Minibinder designs against a CatB-related O-acetyltransferase

The target was a CatB-related O-acetyltransferase from Pseudomonadaceae.

Target sequence: MKKNFKVYCFLRELIMLFRIYRHRWASISKRTWVVPKQSYIARDLVVGDYGFIGGGCTIYPGVTIGRFVLIAPNVSIVGADHEFNLVGVPMCFSGRQPLPATRIGDDVWIGTSSIIMVGVSIGHGSIIAAGSVVTKNVPDFAIVGGAPAKVIRYRFDTEQERNQHLKMLRKINSYGYLVRDL

Starting binder sequence: SKKEDKEFAVLAFSAGIKLVKLYLKYSKKKRKEAEKALKALKKYLKKAKDGSKIYSVEESSKIQSDLVKFLLKNPDRKLADKLFNVLLKIFS

Here is the predicted structure of the unmutated complex.
């Protein structure tokens, strides 16, 4: 498409204003593209700028996400354990623990069909491979995969590169490349 | 470029006029404010077309975003859907 890039970004933001209104999302940036089709996204979701959340996602309450997120379709951020140690009481009658906060950093990529347990922290710059089940915190820049997810390797070769990457991200205040579905 | 800014401003203000007219057709709420917005948008469009003012993409975008936020303060979901469909047609 050879249409003006600024026009394209403007149209995306207008569409997101309508989506935010329709779904009563209190804290989702209009600069983050959220596909609402077949999604169950809590109204309290916090998402920074310049992200993408695909369709078919389930996101429980208490989730905070930074800038530049890439959440592929069919990702679940779910959980809340039932009590299971009450002798003589079935688990479905035992109540649930309080819903913990979930924090996801900047520049995080979550692959399709991954499951993220509520209460974890997912570090800046990390990648969750498709189909992973994340039950524990993910360090900054870690690439994790599997069920349960384990660290496979880290982005970049050195800590200096990782620090420089984060420094440069803080300077970004406009769109770069955008997925175009309009 | 100056040409691109003019083209965008004309498109945005024309779109805004269509949205406010649709709002006034179906809403009884905040009509005086909507009529004021319509009058202002017609004036902005005239100035953009005749070149007496050059609206940057940023200025035109802010005017349009503020307009959409105002129109969406109406809780009528059917009206909001109509406004959305008109926007999609204009910018498709």
């Amino acid at each position: 498409m050879k249409k003006n890039f600024k026009v394209y970004c403007f149209l995306r933001e207008l569409i997101m204003l309508f989506r935010i209104y329709r779904h009563r999302w209190a804290s989702i940036s209009k600069r983050t593209w959220v596909v609402p089709k077949q999604s169950y996204i809590a109204r309290d979701l916090v998402v920074g700028d310049y992200g993408f959340i695909g369709g078919g996602c389930t996101i429980y309450p208490g989730v905070t996400i930074g800038r530049f997120v890439l959440i592929a379709p069919n990702v679940s951020i779910v959980g809340a354990d039932h009590e299971f140690n009450l002798v003589g009481v079935p688990m479905c009658f035992s109540g649930r623990q309080p819903l913990p906060a979930t924090r996801i950093g900047d520049d995080v990529w979550i692959g399709t069909s991954s499951i993220i347990m509520v209460g974890v922290s997912i570090g800046h710059g990390s990648i969750i491979a498709a189909g992973s089940v994340v039950t524990k915190n993910v360090p900054d820049f870690a690439i994790v995969g599997g069920a349960p997810a384990k660290v496979i390797r880290y982005r970049f070769d050195t800590e200096q590169e990782r620090n420089q990457h984060l420094k440069m991200l803080r300077k970004i205040n406009s769109y770069g490349y955008l997925v175009r579905d309009l | 470029s100056k040409k691109e800014d003019k083209e965008f401003a004309v498109l945005a203000f024309s779109a805004g006029i269509k949205l406010v007219k649709l709002y006034l057709k179906y809403s009884k709420k905040k009509r005086k404010e909507a009529e004021k917005a319509l009058k202002a948008l017609k004036k902005y469009l005239k100035k953009a077309k005749d070149g007496s003012k050059i609206y940057s993409v940023e200025e035109s975008s802010k005017i349009q975003s503020d307009l959409v936020k105002f129109l969406l303060k109406n809780p009528d979901r059917k009206l909001a859907d109509k406004l959305f469909n008109v926007l999609l047609k204009i910018f498709s």

All structures and outcomes here were computed, and none was measured by experiment.

1. The first design put isoleucine in place of Leu87 and aspartate in place of Ser92. Leu87, in binder helix 4, had rested against target Leu14 and Phe18, while the terminal Ser92 had no steady partner. The variant was predicted to bind worse, so the starting binder remained the current lead. It could not be placed reliably on the target. Isoleucine branches nearer the backbone and may have fitted less well, but neither swap was tested alone.

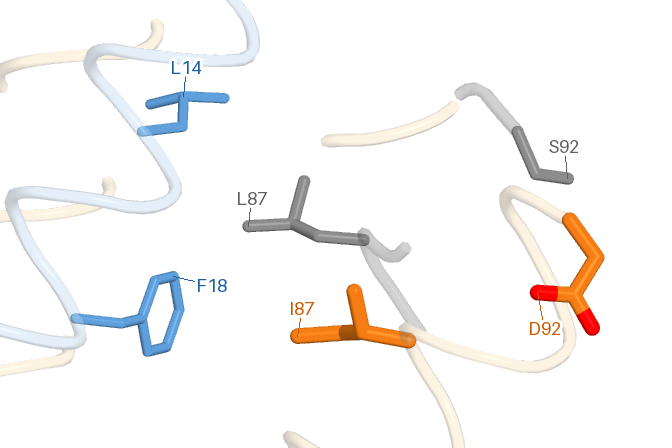
Isoleucine in place of Leu87 and aspartate in place of Ser92, overlaid on the earlier design's pose, with old side chains in gray, new ones in orange and target Leu14 and Phe18 in blue. Only one of the repeated predictions is pictured each time, with dashes for its possible hydrogen bonds; the description keeps to bonds found in a majority of the models.

2. Methionine went in place of Ser61, a helix 3 residue touching target Phe10, and tyrosine in place of Leu83, a helix 4 residue touching target Phe18. Predicted affinity was reduced, and both swaps were dropped. No dependable bound structure emerged. Both side chains had grown, so crowding at either site was a possible cause.

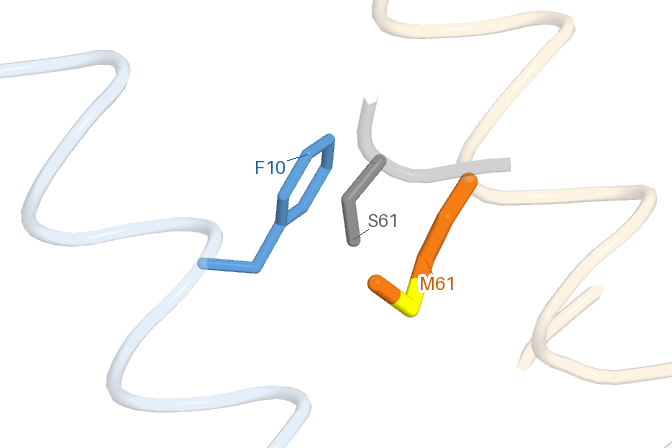
Methionine in place of Ser61, with target Phe10.

3. This design had leucine in place of Phe8, which had reached from helix 1 to target Val7 and Phe10. It was predicted to engage the target more tightly than the current lead and was adopted. Leu8 kept both partners. Binder Ala12 now met target Phe10, and the salt bridge to target Lys6 passed from binder Glu58 to Asp5. The smaller side chain may have let helix 1 settle differently against the target.

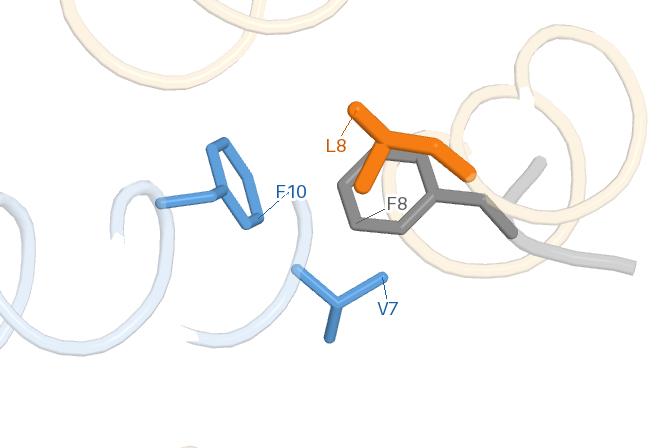
Leucine in place of Phe8, with target Val7 and Phe10.

4. Serine went in place of Asn74, a loop residue with a backbone hydrogen bond to target Tyr21, and asparagine in place of Leu87, which lay against target Leu14 and Phe18. Relative to the current lead, the pair made the predicted interaction far weaker and was discarded. The binding geometry was too uncertain to read. A polar amide would be expected to suit that hydrophobic patch poorly, though the loop swap could also have contributed.

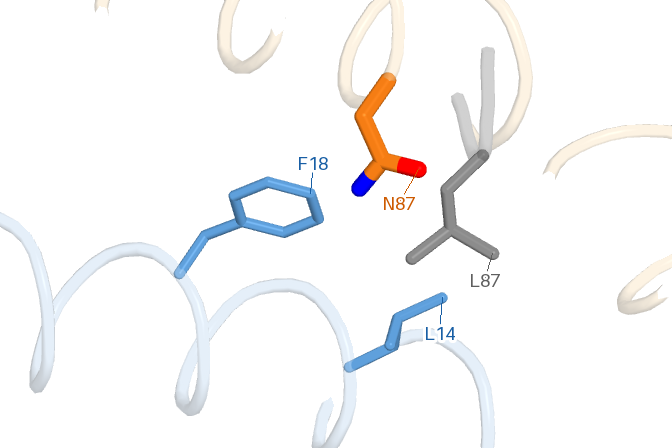
Asparagine in place of Leu87, with target Leu14 and Phe18.

5. The only swap was proline in place of Arg77, whose positive charge in helix 4 sat near those of target Arg22 and Arg24. In the predictions this binder underperformed the current lead, which was retained. It had no reliable placement, so contacts could not explain the result. Any relief of charge repulsion may have been outweighed by proline's constraint on the backbone.

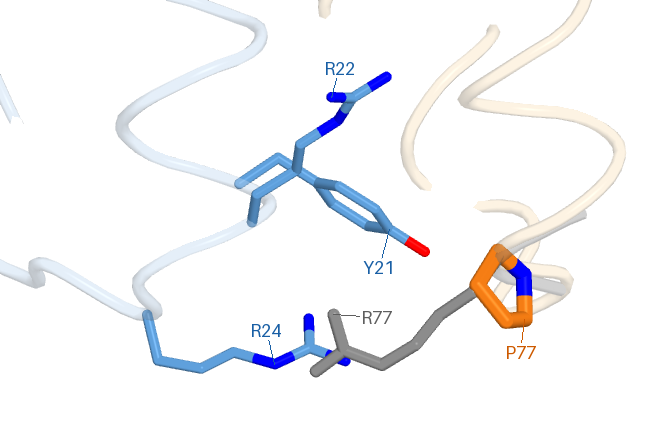
Proline in place of Arg77, with target Tyr21, Arg22 and Arg24.

6. Phenylalanine went in place of both Leu8 and Ser65. Leu8 had touched target Val7 and Phe10, and Ser65, in helix 3, had made a hydrogen bond to target Lys30. With these swaps the binder was predicted to bind more tightly, and it became the current lead. The restored Phe8 kept the same partners, while Phe65 spread across target Phe10, Glu13, Leu14, Leu17 and Lys30. Binder Val68 gained a contact with target Leu14 as binder Gln64 lost one. Since leucine had earlier been preferred at position 8, the broad coverage by Phe65 was the likelier cause, although no design isolated it.

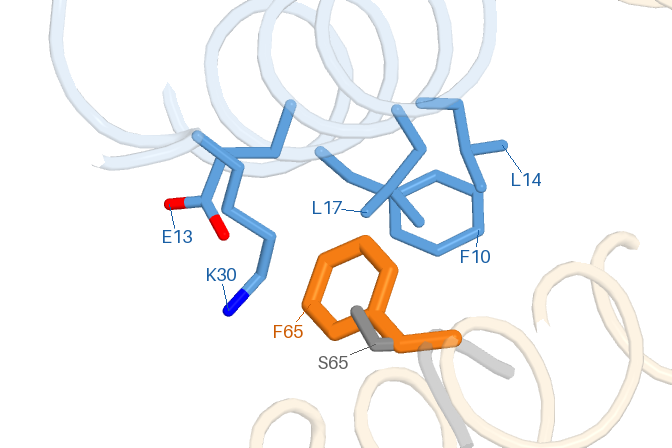
Phenylalanine in place of Ser65, with target Phe10, Glu13, Leu14, Leu17 and Lys30.

7. Asparagine went in place of Ser92, the binder's last residue, which had no lasting contact with the target. The variant was predicted to bind about equally well and was not carried forward. Asn92 only grazed target Lys3 and Leu11, probably too lightly to matter.

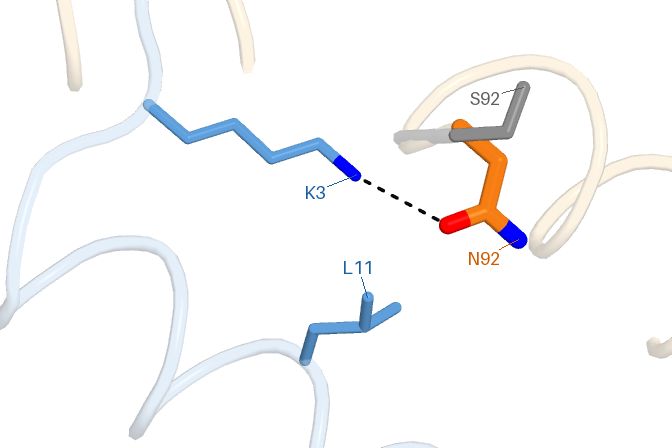
Asparagine in place of Ser92, with target Lys3 and Leu11.

8. This design put phenylalanine in place of Leu72, a helix 3 residue lying against target Phe18 and Tyr21. Computed affinity was reduced, so leucine stayed. Phe72 still reached both rings, but binder Val68, Leu83 and Leu87 all lost contact with target Phe18. The bulkier side chain appeared to keep its own contacts at its neighbours' expense.

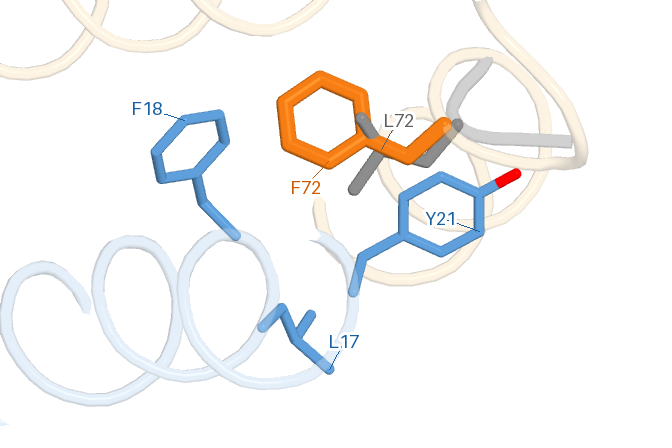
Phenylalanine in place of Leu72, with target Leu17, Phe18 and Tyr21.

9. Helix 3 received tyrosine in place of Phe65 and serine in place of Val68. Phe65 had covered target Phe10, Glu13, Leu14, Leu17 and Lys30, and Val68 had met target Leu14, Leu17 and Phe18. This binder was modelled as engaging the target far less tightly than the current lead and was set aside. Tyr65 made a hydrogen bond to target Glu13 and kept every partner except Lys30, while Ser68 merely brushed target Leu14 and Phe18. Lost hydrophobic packing at position 68 plausibly outweighed the new bond, but the effects of the two swaps could not be separated.

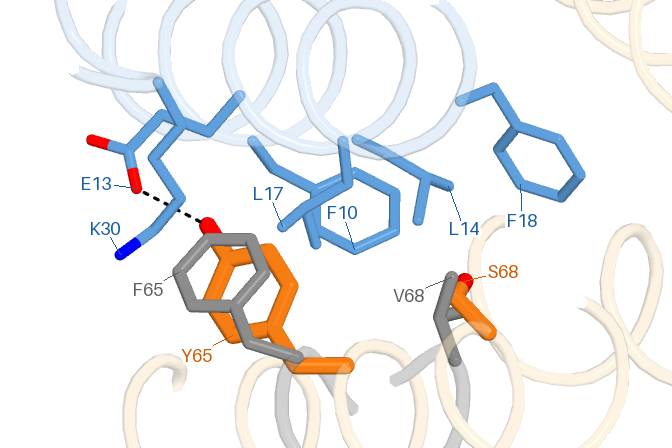
Tyrosine in place of Phe65 and serine in place of Val68, with target Phe10, Glu13, Leu14, Leu17, Phe18 and Lys30.

10. Helix 4 received proline in place of Arg77 and lysine in place of Phe84. Arg77 had been close to target Arg22 and Arg24, and Phe84 had leaned on target Ile15 and Phe18. The swaps made the predicted interaction far weaker than that of the current lead, and neither was kept. No trustworthy pose was found. The proline had already been unfavourable alone, and lysine may have added the cost of setting a charge against a hydrophobic surface.

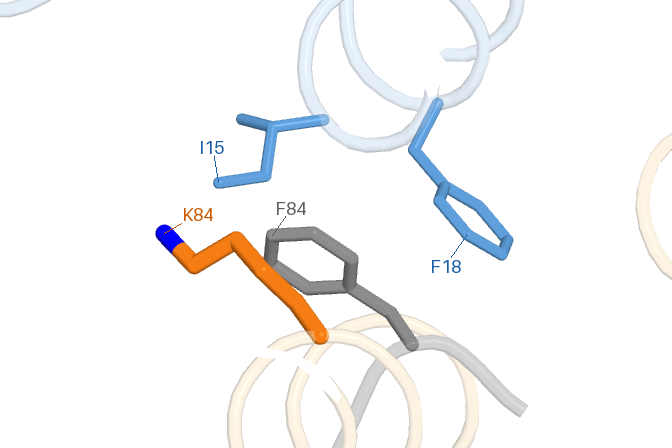
Lysine in place of Phe84, with target Ile15 and Phe18.

11. Isoleucine went in place of Leu72, which contacted target Phe18 and Tyr21. This binder underperformed the current lead by a wide margin in the predictions, and leucine stayed. Ile72 held on to target Tyr21 but no longer reached Phe18. Together with design 8, this suggested that the site depended on leucine's shape, since both an isomer and a larger hydrophobic residue disturbed the packing around target Phe18.

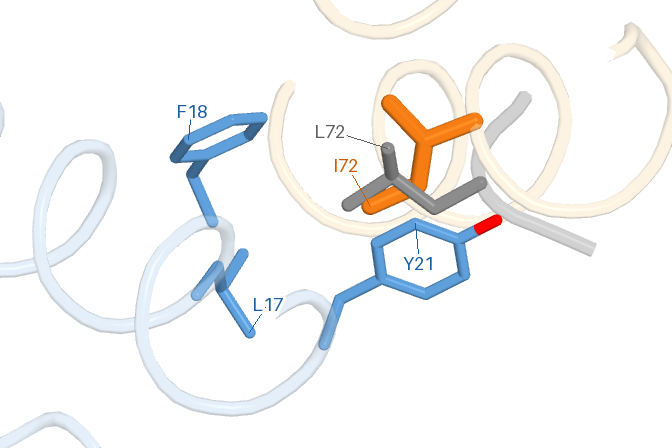
Isoleucine in place of Leu72, with target Leu17, Phe18 and Tyr21.

12. This design had valine in place of Ala12 and tyrosine in place of Phe84. In the current lead, Ala12 in helix 1 had no steady target contact, and Phe84 touched target Ile15 and Phe18. With both swaps the binder was expected to bind more tightly, and both were carried forward. Val12 reached target Phe10, and Tyr84 preserved the old ring's contacts. The added packing on Phe10 offered a reasonable explanation, though the tyrosine could have had a share in the gain.

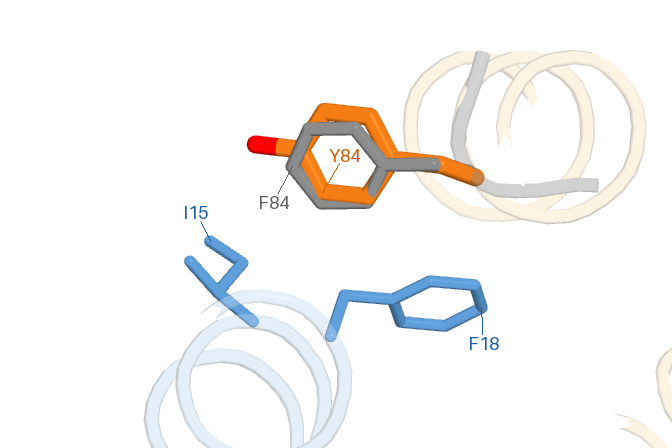
Tyrosine in place of Phe84, with target Ile15 and Phe18.

13. Valine went in place of Gln64, a helix 3 residue that lay against target Phe10. The variant was predicted to bind better and became the current lead. Val64 kept that contact, while binder Phe8 gained one with target Lys6 and binder Leu87 one with target Leu11. A compact nonpolar side chain probably suited the aromatic ring better than a long polar one, and may have let the surrounding surfaces draw closer.

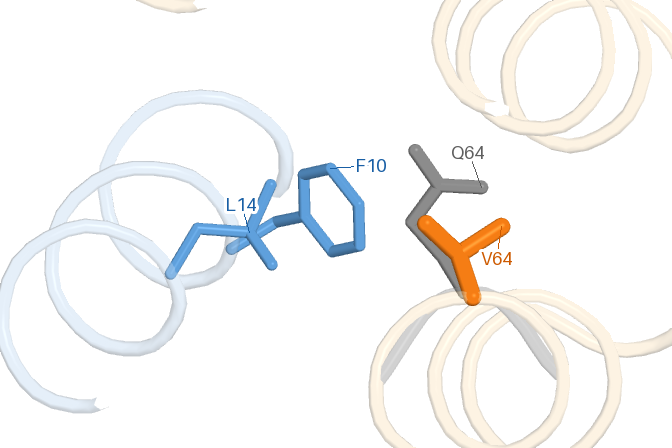
Valine in place of Gln64, with target Phe10 and Leu14.

14. The swaps were tryptophan in place of Phe8, which touched target Lys6, Val7 and Phe10, and arginine in place of Tyr84, which touched target Ile15 and Phe18. Predicted affinity was greatly reduced, and the current lead stood. The complex was too uncertain for contacts to be assigned. Tryptophan may have been too large, and arginine, like lysine in design 10, put a charge where a ring had covered hydrophobic residues. Either swap or both could have been responsible.

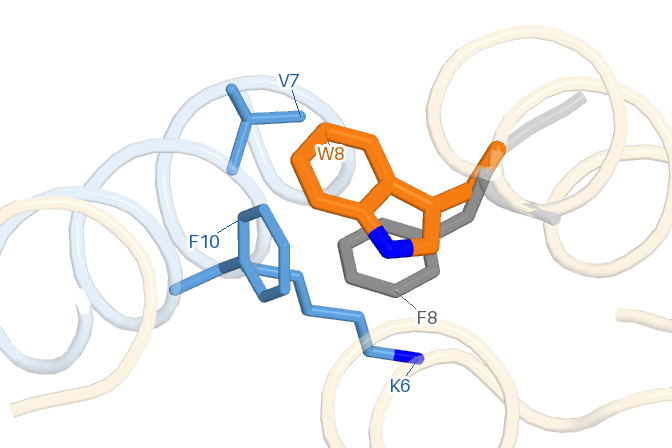
Tryptophan in place of Phe8, overlaid on the earlier design's pose, with target Lys6, Val7 and Phe10.

15. Helix 4 received asparagine in place of Asp81, which formed a salt bridge with target Arg22, and serine in place of Leu83, which sat against target Phe18. This binder was predicted to engage the target far less tightly than the current lead and was not kept. Asn81 had no steady partner, Ser83 still touched target Phe18, and binder Leu87 lost target Leu11. The missing salt bridge and the smaller, polar side chain beside Phe18 were both plausible causes.

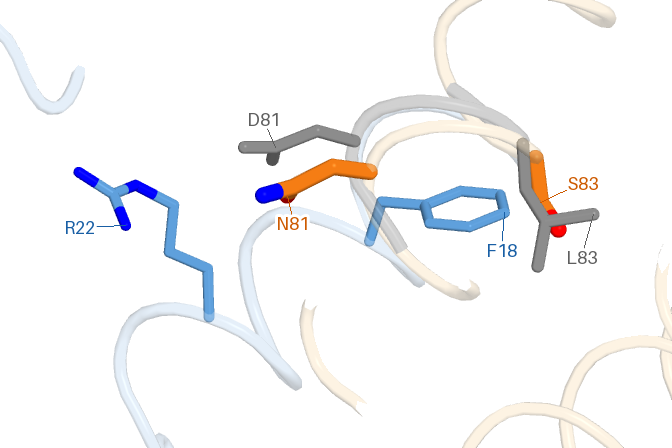
Serine in place of Leu83 and asparagine in place of Asp81, with target Phe18 and Arg22.

Design 13 was the best overall, with a confidently modelled interface and far better predicted binding than the starting binder. It carried valine in place of Ala12, valine in place of Gln64, phenylalanine in place of Ser65 and tyrosine in place of Phe84.

Final binder sequence: SKKEDKEFAVLVFSAGIKLVKLYLKYSKKKRKEAEKALKALKKYLKKAKDGSKIYSVEESSKIVFDLVKFLLKNPDRKLADKLYNVLLKIFS

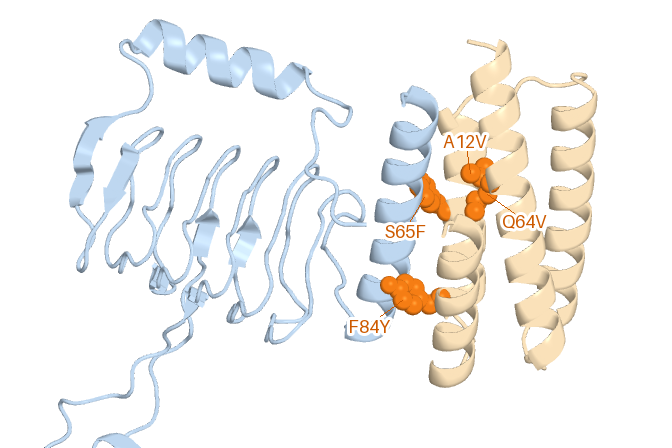
The final complex, with the target in pale blue, the binder in pale orange and side chains that differ from the start as orange spheres.

The predictions favoured a binder that enclosed the hydrophobic face of the target helix, from Val7 to Tyr21, in closely fitting nonpolar side chains. Around target Phe10, the preferred design had valines at binder positions 12 and 64, and a phenylalanine at 65 that also covered target Leu14 and Leu17. Binder position 8 accepted phenylalanine or leucine, with leucine ahead in the only direct comparison. Around target Phe18, the predictions favoured binder Val68, leucines at 72, 83 and 87, and phenylalanine or tyrosine at 84, with binder Asp81 pairing with target Arg22 nearby.

The clearest swaps to avoid, each tested alone, were isoleucine or phenylalanine at binder position 72 and proline at 77. Paired swaps argued less directly against small polar residues at 68, 83 and 87, isoleucine at 87, a positive charge at 84, loss of the negative charge at 81, and extra bulk at 8, 61 or 83.